# Shaping a minibinder against an ABM domain-containing protein

The target is an ABM domain-containing protein from Bacteroidota.

Target sequence: MSIYLTVVVKAKPEHQQEIKTLLYSLPELSKKEEACIEYDVHQSIDDENTFILNEKWESVDGLDLHNDQSYSKEFFASFDKLQEQPIIYRSK

Starting binder sequence: SFVERAMANLDPNKRYRVIGEKLIDVGKYYVLQVDTIEIDENGNKVEDIEVTAFLMIPKEEWEAAQ

All structures and outcomes here are a model's predictions, and none has been checked by experiment.

## The binder's third strand and the loop near target I87

The first design carries N9V/F54L. Binder N9, in a loop, only grazes target Q85 and I87, while F54, on the third strand, rests against target F76, F79, Q85, P86 and I88. The pair is predicted to be very harmful, so the starting design remains the incumbent, the best so far and the basis for the next mutations. V9 sits more firmly against Q85 and I87, but binder L10 loses I87. L54 keeps F79, P86 and I88 and makes a backbone hydrogen bond with Q85, yet misses F76. Leucine may fill this hydrophobic patch less well, although either mutation could be responsible.

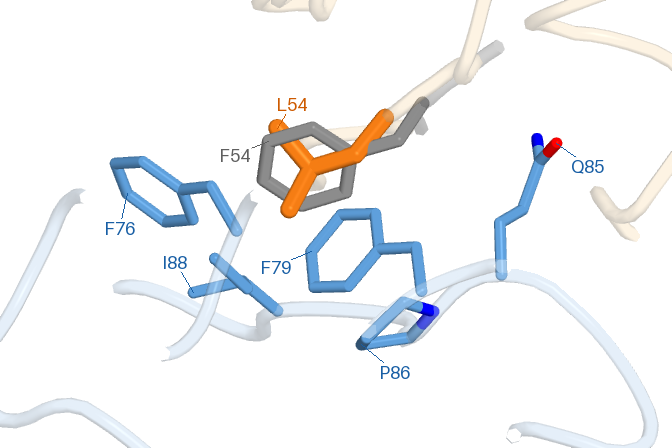
F54L beside target F76, F79, Q85, P86 and I88, with the old side chain gray, the new one orange and target residues blue. Dashes in these pictures mark polar contacts in a single prediction; the discussion ignores those that don't recur across predictions.

N9H/L10S changes only the loop, where N9 brushes target Q85 and I87 and L10 leans on I87. The result is a poorer predicted binder and is set aside. H9 reaches target E84, but S10 finds no lasting partner. Losing the nonpolar contact between leucine and isoleucine is a plausible cost, though the histidine may contribute.

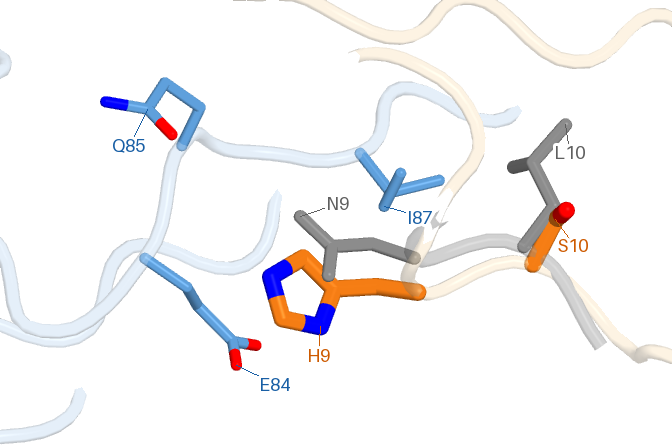
N9H/L10S with target E84, Q85 and I87.

## Target R90 and the helix around F76

Binder D35, on the second strand, forms a salt bridge with target R90, and D35E lengthens it by one carbon. The mutation is predicted to be harmless but brings no gain, and the incumbent keeps D35. E35 preserves the bridge, and binder T52 picks up contact with target I88. The flexible arginine can probably accommodate an acid of either length.

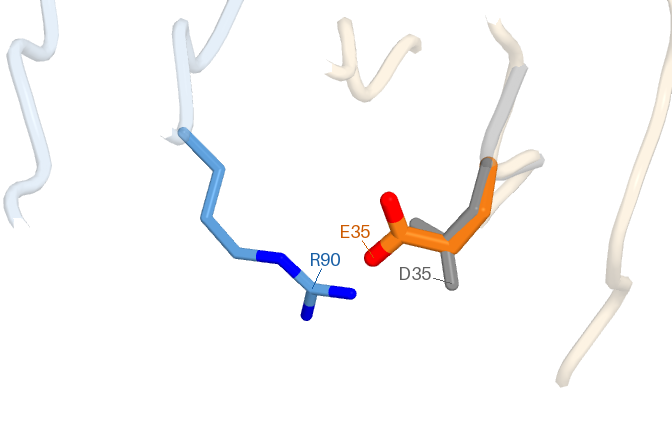
D35E next to target R90.

On the first strand, I24Y replaces an isoleucine that touches F76 in a target helix. The calculation favors this design, which becomes the incumbent. Y24 retains F76 and extends to target N67, while binder I49 gains contact with target Y89. The larger side chain may help by covering more surface without giving up the existing hydrophobic contact.

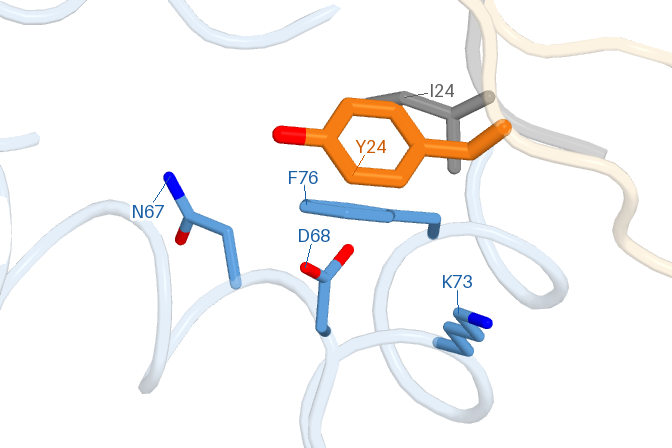
I24Y among target N67, D68, K73 and F76.

T52I/M56L alters the third strand. Binder T52 shares a backbone hydrogen bond with target I88, and M56 lies against target A77, F79 and D80. The design is superior by the score, and both mutations are carried forward. I52 keeps the backbone bond and adds packing against I88 and target R90. L56 holds F79 and D80 but not A77. Elsewhere, binder Y29 now touches and hydrogen bonds to D80, while binder F54 loses target F76. Isoleucine suits a strand and offers more nonpolar surface than threonine, which may explain the gain, but its effect cannot be separated from that of M56L.

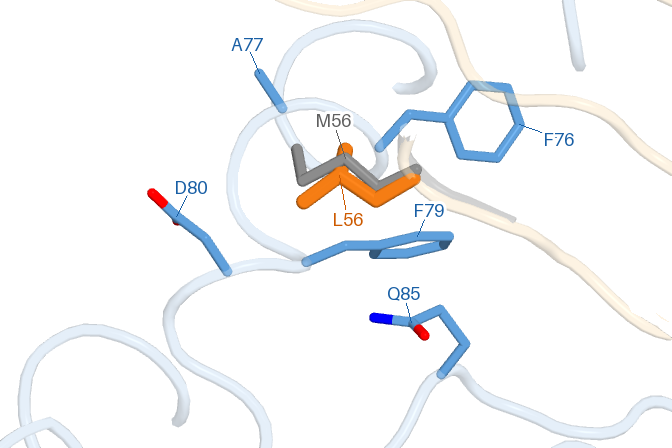
M56L with target F76, A77, F79, D80 and Q85.

## The paired strands and the patch around target F79

I52V/F54R shortens the isoleucine lying on target I88 and R90, and puts arginine in place of the ring that meets target F79, Q85 and I88. The calculation strongly disfavors the combination, and it is dropped. The model cannot place this binder reliably, so there are no new contacts to read. A likely difficulty is the cost of burying a charge among hydrophobic side chains, though this design does not isolate it.

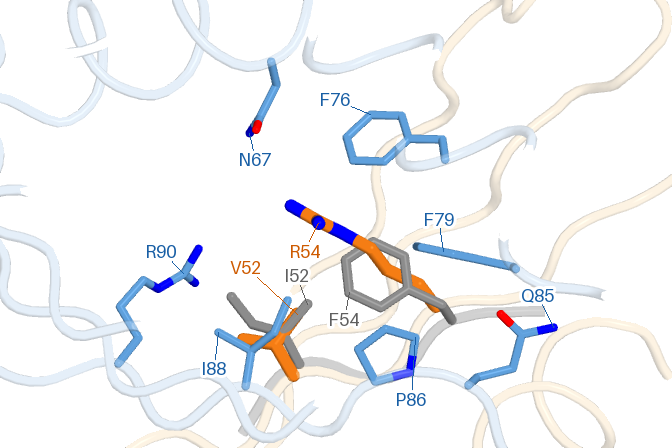
I52V/F54R with target residues including F76, F79, I88 and R90.

The next design is V31L/E50Y. Binder V31, on the second strand, contacts target F76 and F79. Binder E50, on the third, engages target R90 through a backbone hydrogen bond, packing and a salt bridge. Together the mutations are expected to hurt badly, and the incumbent stands. L31 touches the same phenylalanines, and Y50 keeps the backbone bond and packing. However, R90 loses its salt bridges to both position 50 and binder D35, and the hydrogen bond from binder Y29 to target D80 disappears. A new bridge from binder D48 to target K92 apparently cannot compensate. Depriving R90 of its acidic partners may be the problem, as may the extra bulk at position 31.

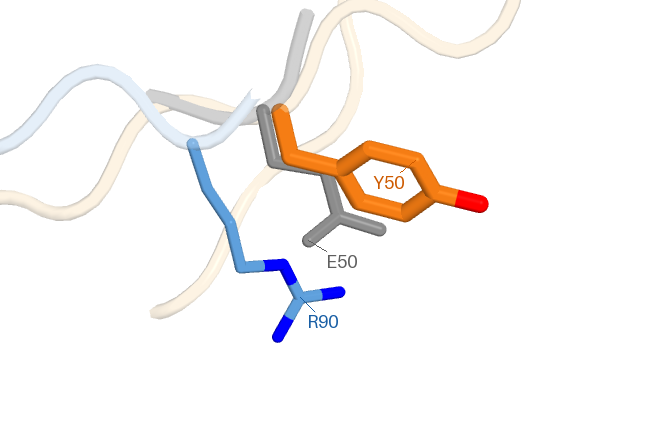
E50Y beside target R90.

F54Q alone exchanges the ring against target F79, Q85 and I88 for a polar amide. This is a far poorer predicted binder, so F54 stays. Q54 still reaches F79 and I88, but other contacts shift: binder K22 trades target D68 for target D64, binder Y24 leaves target F76 and hydrogen bonds to target N67, and binder Y29 loses its bond to target D80. Position 54 therefore matters in its own right, probably because glutamine cannot supply the broad nonpolar face of phenylalanine.

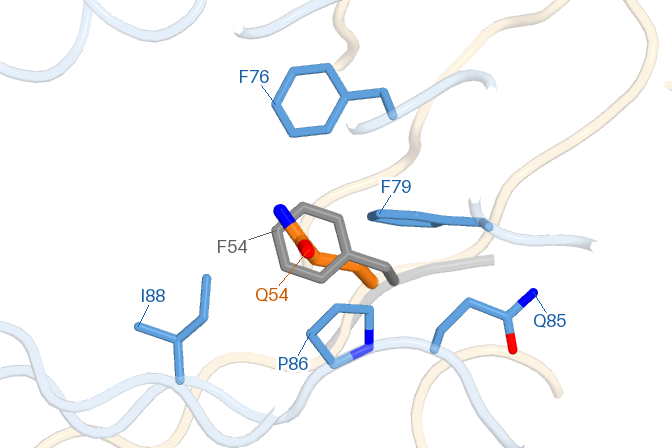
F54Q among target F76, F79, Q85, P86 and I88.

## The binder's first strand and the loop facing target D80

In K22R/Y24I, the lysine that forms a salt bridge with target D68 becomes arginine, and the tyrosine touching target N67 and F76 reverts to isoleucine. The design is about level by the score, which leaves the incumbent in place. R22 maintains the bridge, and I24 touches only F76. In the nearby binder loop, K28 gains a salt bridge to target D80, and both K28 and Y29 hydrogen bond to the backbone of target A77. Meanwhile binder V26 and V31 lose target K73 and F76, respectively. These gains and losses may roughly cancel.

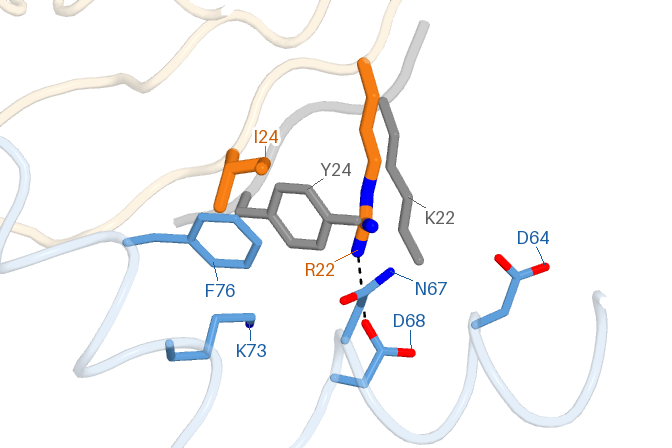
K22R/Y24I with target D64, N67, D68, K73 and F76.

Y24I/L55A again removes the tyrosine on target N67 and F76, this time also trimming a third-strand leucine that only skims target Q85. The pair is predicted to be helpful and gives the new incumbent. I24 keeps F76, and A55 remains marginal to the interface. Binder Y29 adds hydrogen bonds to the backbone of target A77 and D80, and binder F54 gains target P86. The losses include the bridge from binder K22 to target D68.

The contacts at the mutated positions do not explain this result, particularly as tyrosine is the preferred residue at position 24 in the starting background. Alanine might let the strand and loop settle differently, but L55A is not tested alone.

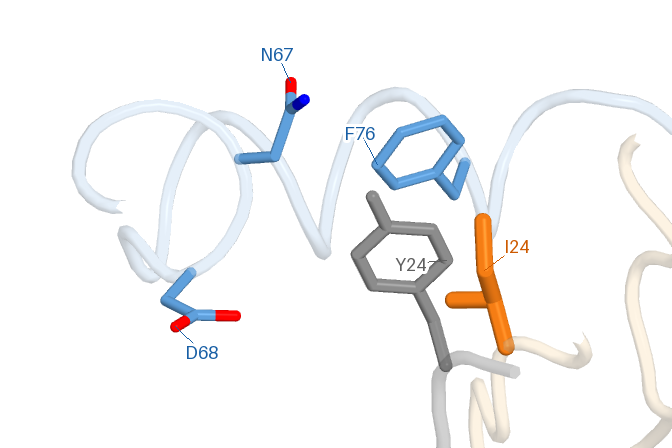
Y24I near target N67, D68 and F76.

Y29A/V31Y removes one binder tyrosine and introduces another. Y29 lies on target A77 and D80, hydrogen bonding to both backbones and to the D80 side chain, while V31 touches target F79. The design is far inferior by the score and is discarded. A29 makes no stable contact, whereas Y31 keeps F79 and hydrogen bonds to target Q85. Binder V26, F54 and L56 lose target A77, P86 and F79, respectively. This wider loosening could reflect the loss of an anchor at position 29, crowding at position 31, or both.

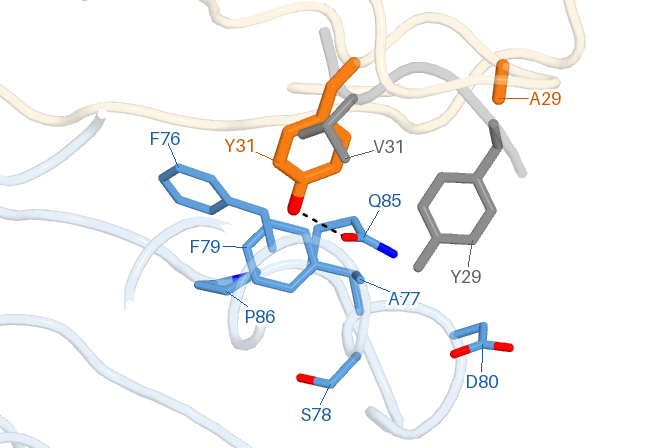
Y29A/V31Y with target residues including A77, F79, D80 and Q85.

Y29R/E50Y replaces the same tyrosine on target A77 and D80, along with the glutamate paired with target R90. These mutations are expected to hurt greatly, and neither is kept. R29 forms a salt bridge with D80 but lacks tyrosine's hydrogen bonds to the target backbone. Y50 stays against R90, which again loses both acidic partners, as well as its contact with binder I52. The bridge from binder D48 to target K92 reappears. Both designs containing E50Y fare poorly, suggesting that the charge matters, although each carries a second mutation.

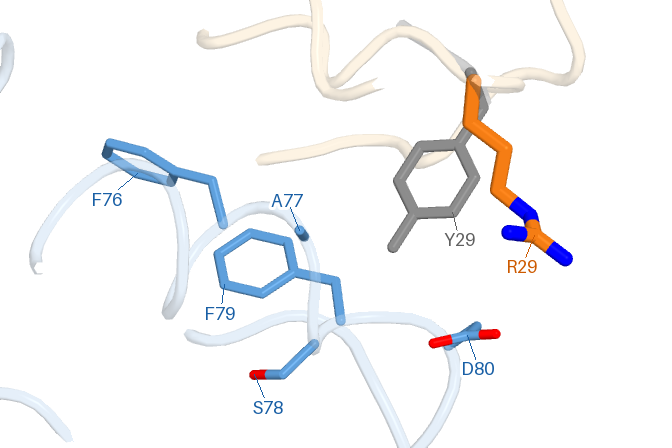
Y29R beside target F76, A77, S78, F79 and D80.

## Side chains facing the target's strand and helix

N9Q/I52S lengthens the loop residue that lightly brushes target E84, Q85 and I87, and puts serine where isoleucine covers target I88 and R90. The calculation disfavors it, so the incumbent is unchanged. Q9 settles against Q85 and hydrogen bonds to its backbone. S52 preserves the backbone bond with I88 but loses the side-chain packing. Although N9Q could share the blame, strand pairing alone seems to be worth less than pairing with a nonpolar side chain over it.

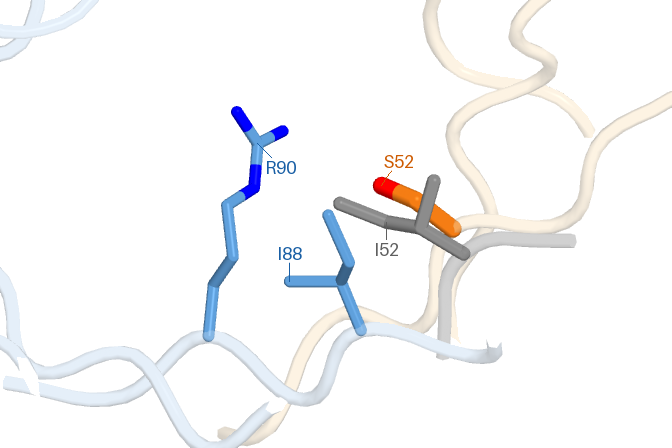
I52S with target I88 and R90.

I52V, now on its own, takes one carbon from the side chain resting on target I88 and R90. It is predicted to be harmless, with no clear advantage, and I52 is retained. V52 keeps the backbone bond and both packing partners, so a smaller branched hydrophobic residue appears sufficient. This also points to arginine as the likelier cause of the I52V/F54R result.

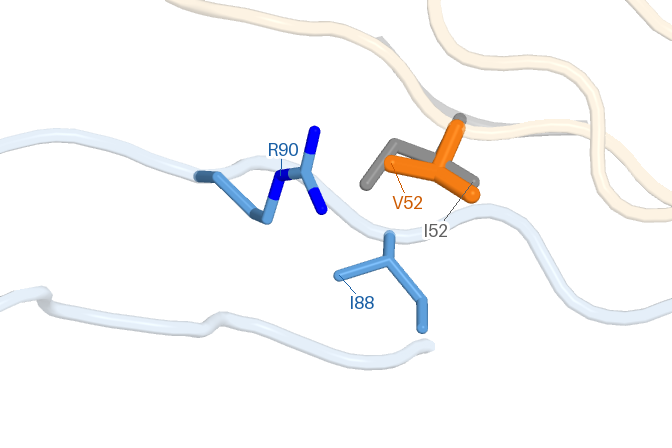
I52V against target I88 and R90.

F54W enlarges the ring that contacts target F79, Q85, P86 and I88. The design is a much poorer predicted binder and is not adopted. W54 retains all those partners, adds target F76 and hydrogen bonds to the backbone of P86, while binder I52 loses target R90. The contacts alone hardly account for so large a drop. Tryptophan may strain the fit between the strands, and the other substitutions at this position are also consistent with a site matched to phenylalanine's size and shape.

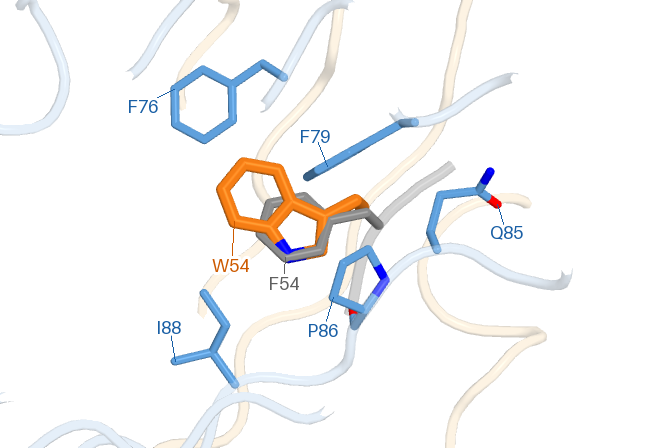
F54W among target F76, F79, Q85, P86 and I88.

V26W/E50W places tryptophan at a loop valine touching target F76 and A77, and at the glutamate that bridges to target R90. The combination is predicted to be severely harmful, and the incumbent holds. No dependable arrangement of the complex emerges. Crowding against the helix and loss of the charge pair are both reasonable guesses, but they cannot be told apart.

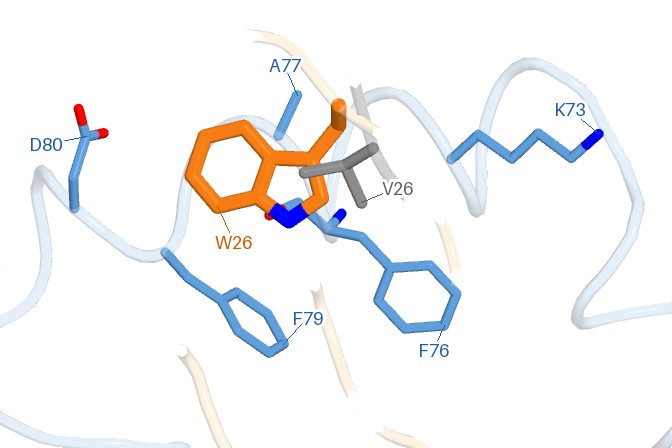
V26W with target K73, F76, A77, F79 and D80.

I52D puts an acid in place of the isoleucine lying across target I88 and R90. It is heavily disfavored by the calculation, and I52 stays. D52 keeps the backbone bond, touches R90 and even forms a salt bridge with it, but no longer packs against I88. The new bridge probably cannot repay the lost hydrophobic contact and the cost of stripping water from a carboxylate. Aspartate is also generally a poor strand former.

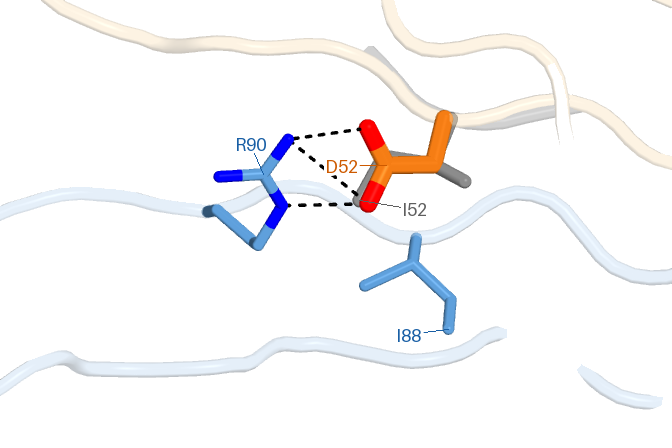
I52D beside target I88 and R90.

## The interface as a whole

The best design overall differs from the start by T52I/L55A/M56L, with position 24 back at its original isoleucine. It is a far better predicted binder than the starting design, and its interface is modelled with confidence.

Final binder sequence: SFVERAMANLDPNKRYRVIGEKLIDVGKYYVLQVDTIEIDENGNKVEDIEVIAFALIPKEEWEAAQ

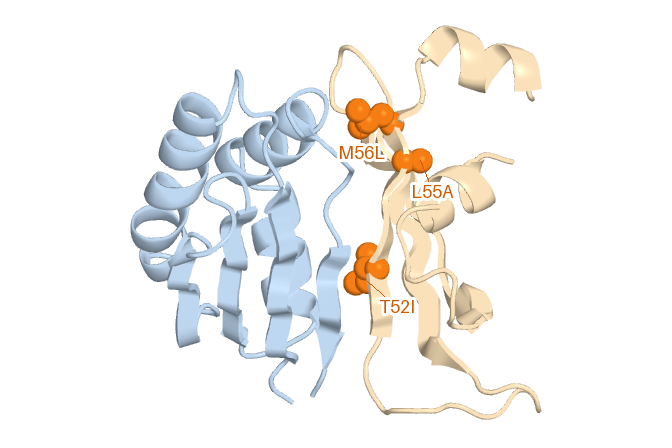
The final complex, with the target pale blue, the binder pale orange and side chains that differ from the start as orange spheres.

The predictions favor a binder whose third strand pairs with the target's strand, through backbone hydrogen bonds from binder positions 50 and 52 to target R90 and I88. Position 52 does best with a branched hydrophobic residue, isoleucine or valine. Position 54 favors phenylalanine, set against target F79, Q85, P86 and I88. Around target R90, the preferred designs keep glutamate at binder position 50 and either acid at position 35.

Along the target's helix and the adjoining D80, the calculations favor keeping binder Y29 with its hydrogen bonds, flanked by the modest nonpolar side chains of V26, V31 and L56. Binder position 24 can cover target F76 with isoleucine or tyrosine, depending on the surrounding sequence. Binder L10 adds nonpolar contact with target I87, as I49 and V51 do with target Y89.

The clearest predicted liabilities are a polar or oversized residue at binder position 54 and aspartate at position 52. Paired mutations also argue, less directly, against leucine at 54, serine at 10 or 52, aromatic residues at 50, extra bulk at 26 or 31, and replacing Y29. In these predictions, an added hydrogen bond or salt bridge is seldom worth disturbing the hydrophobic fit.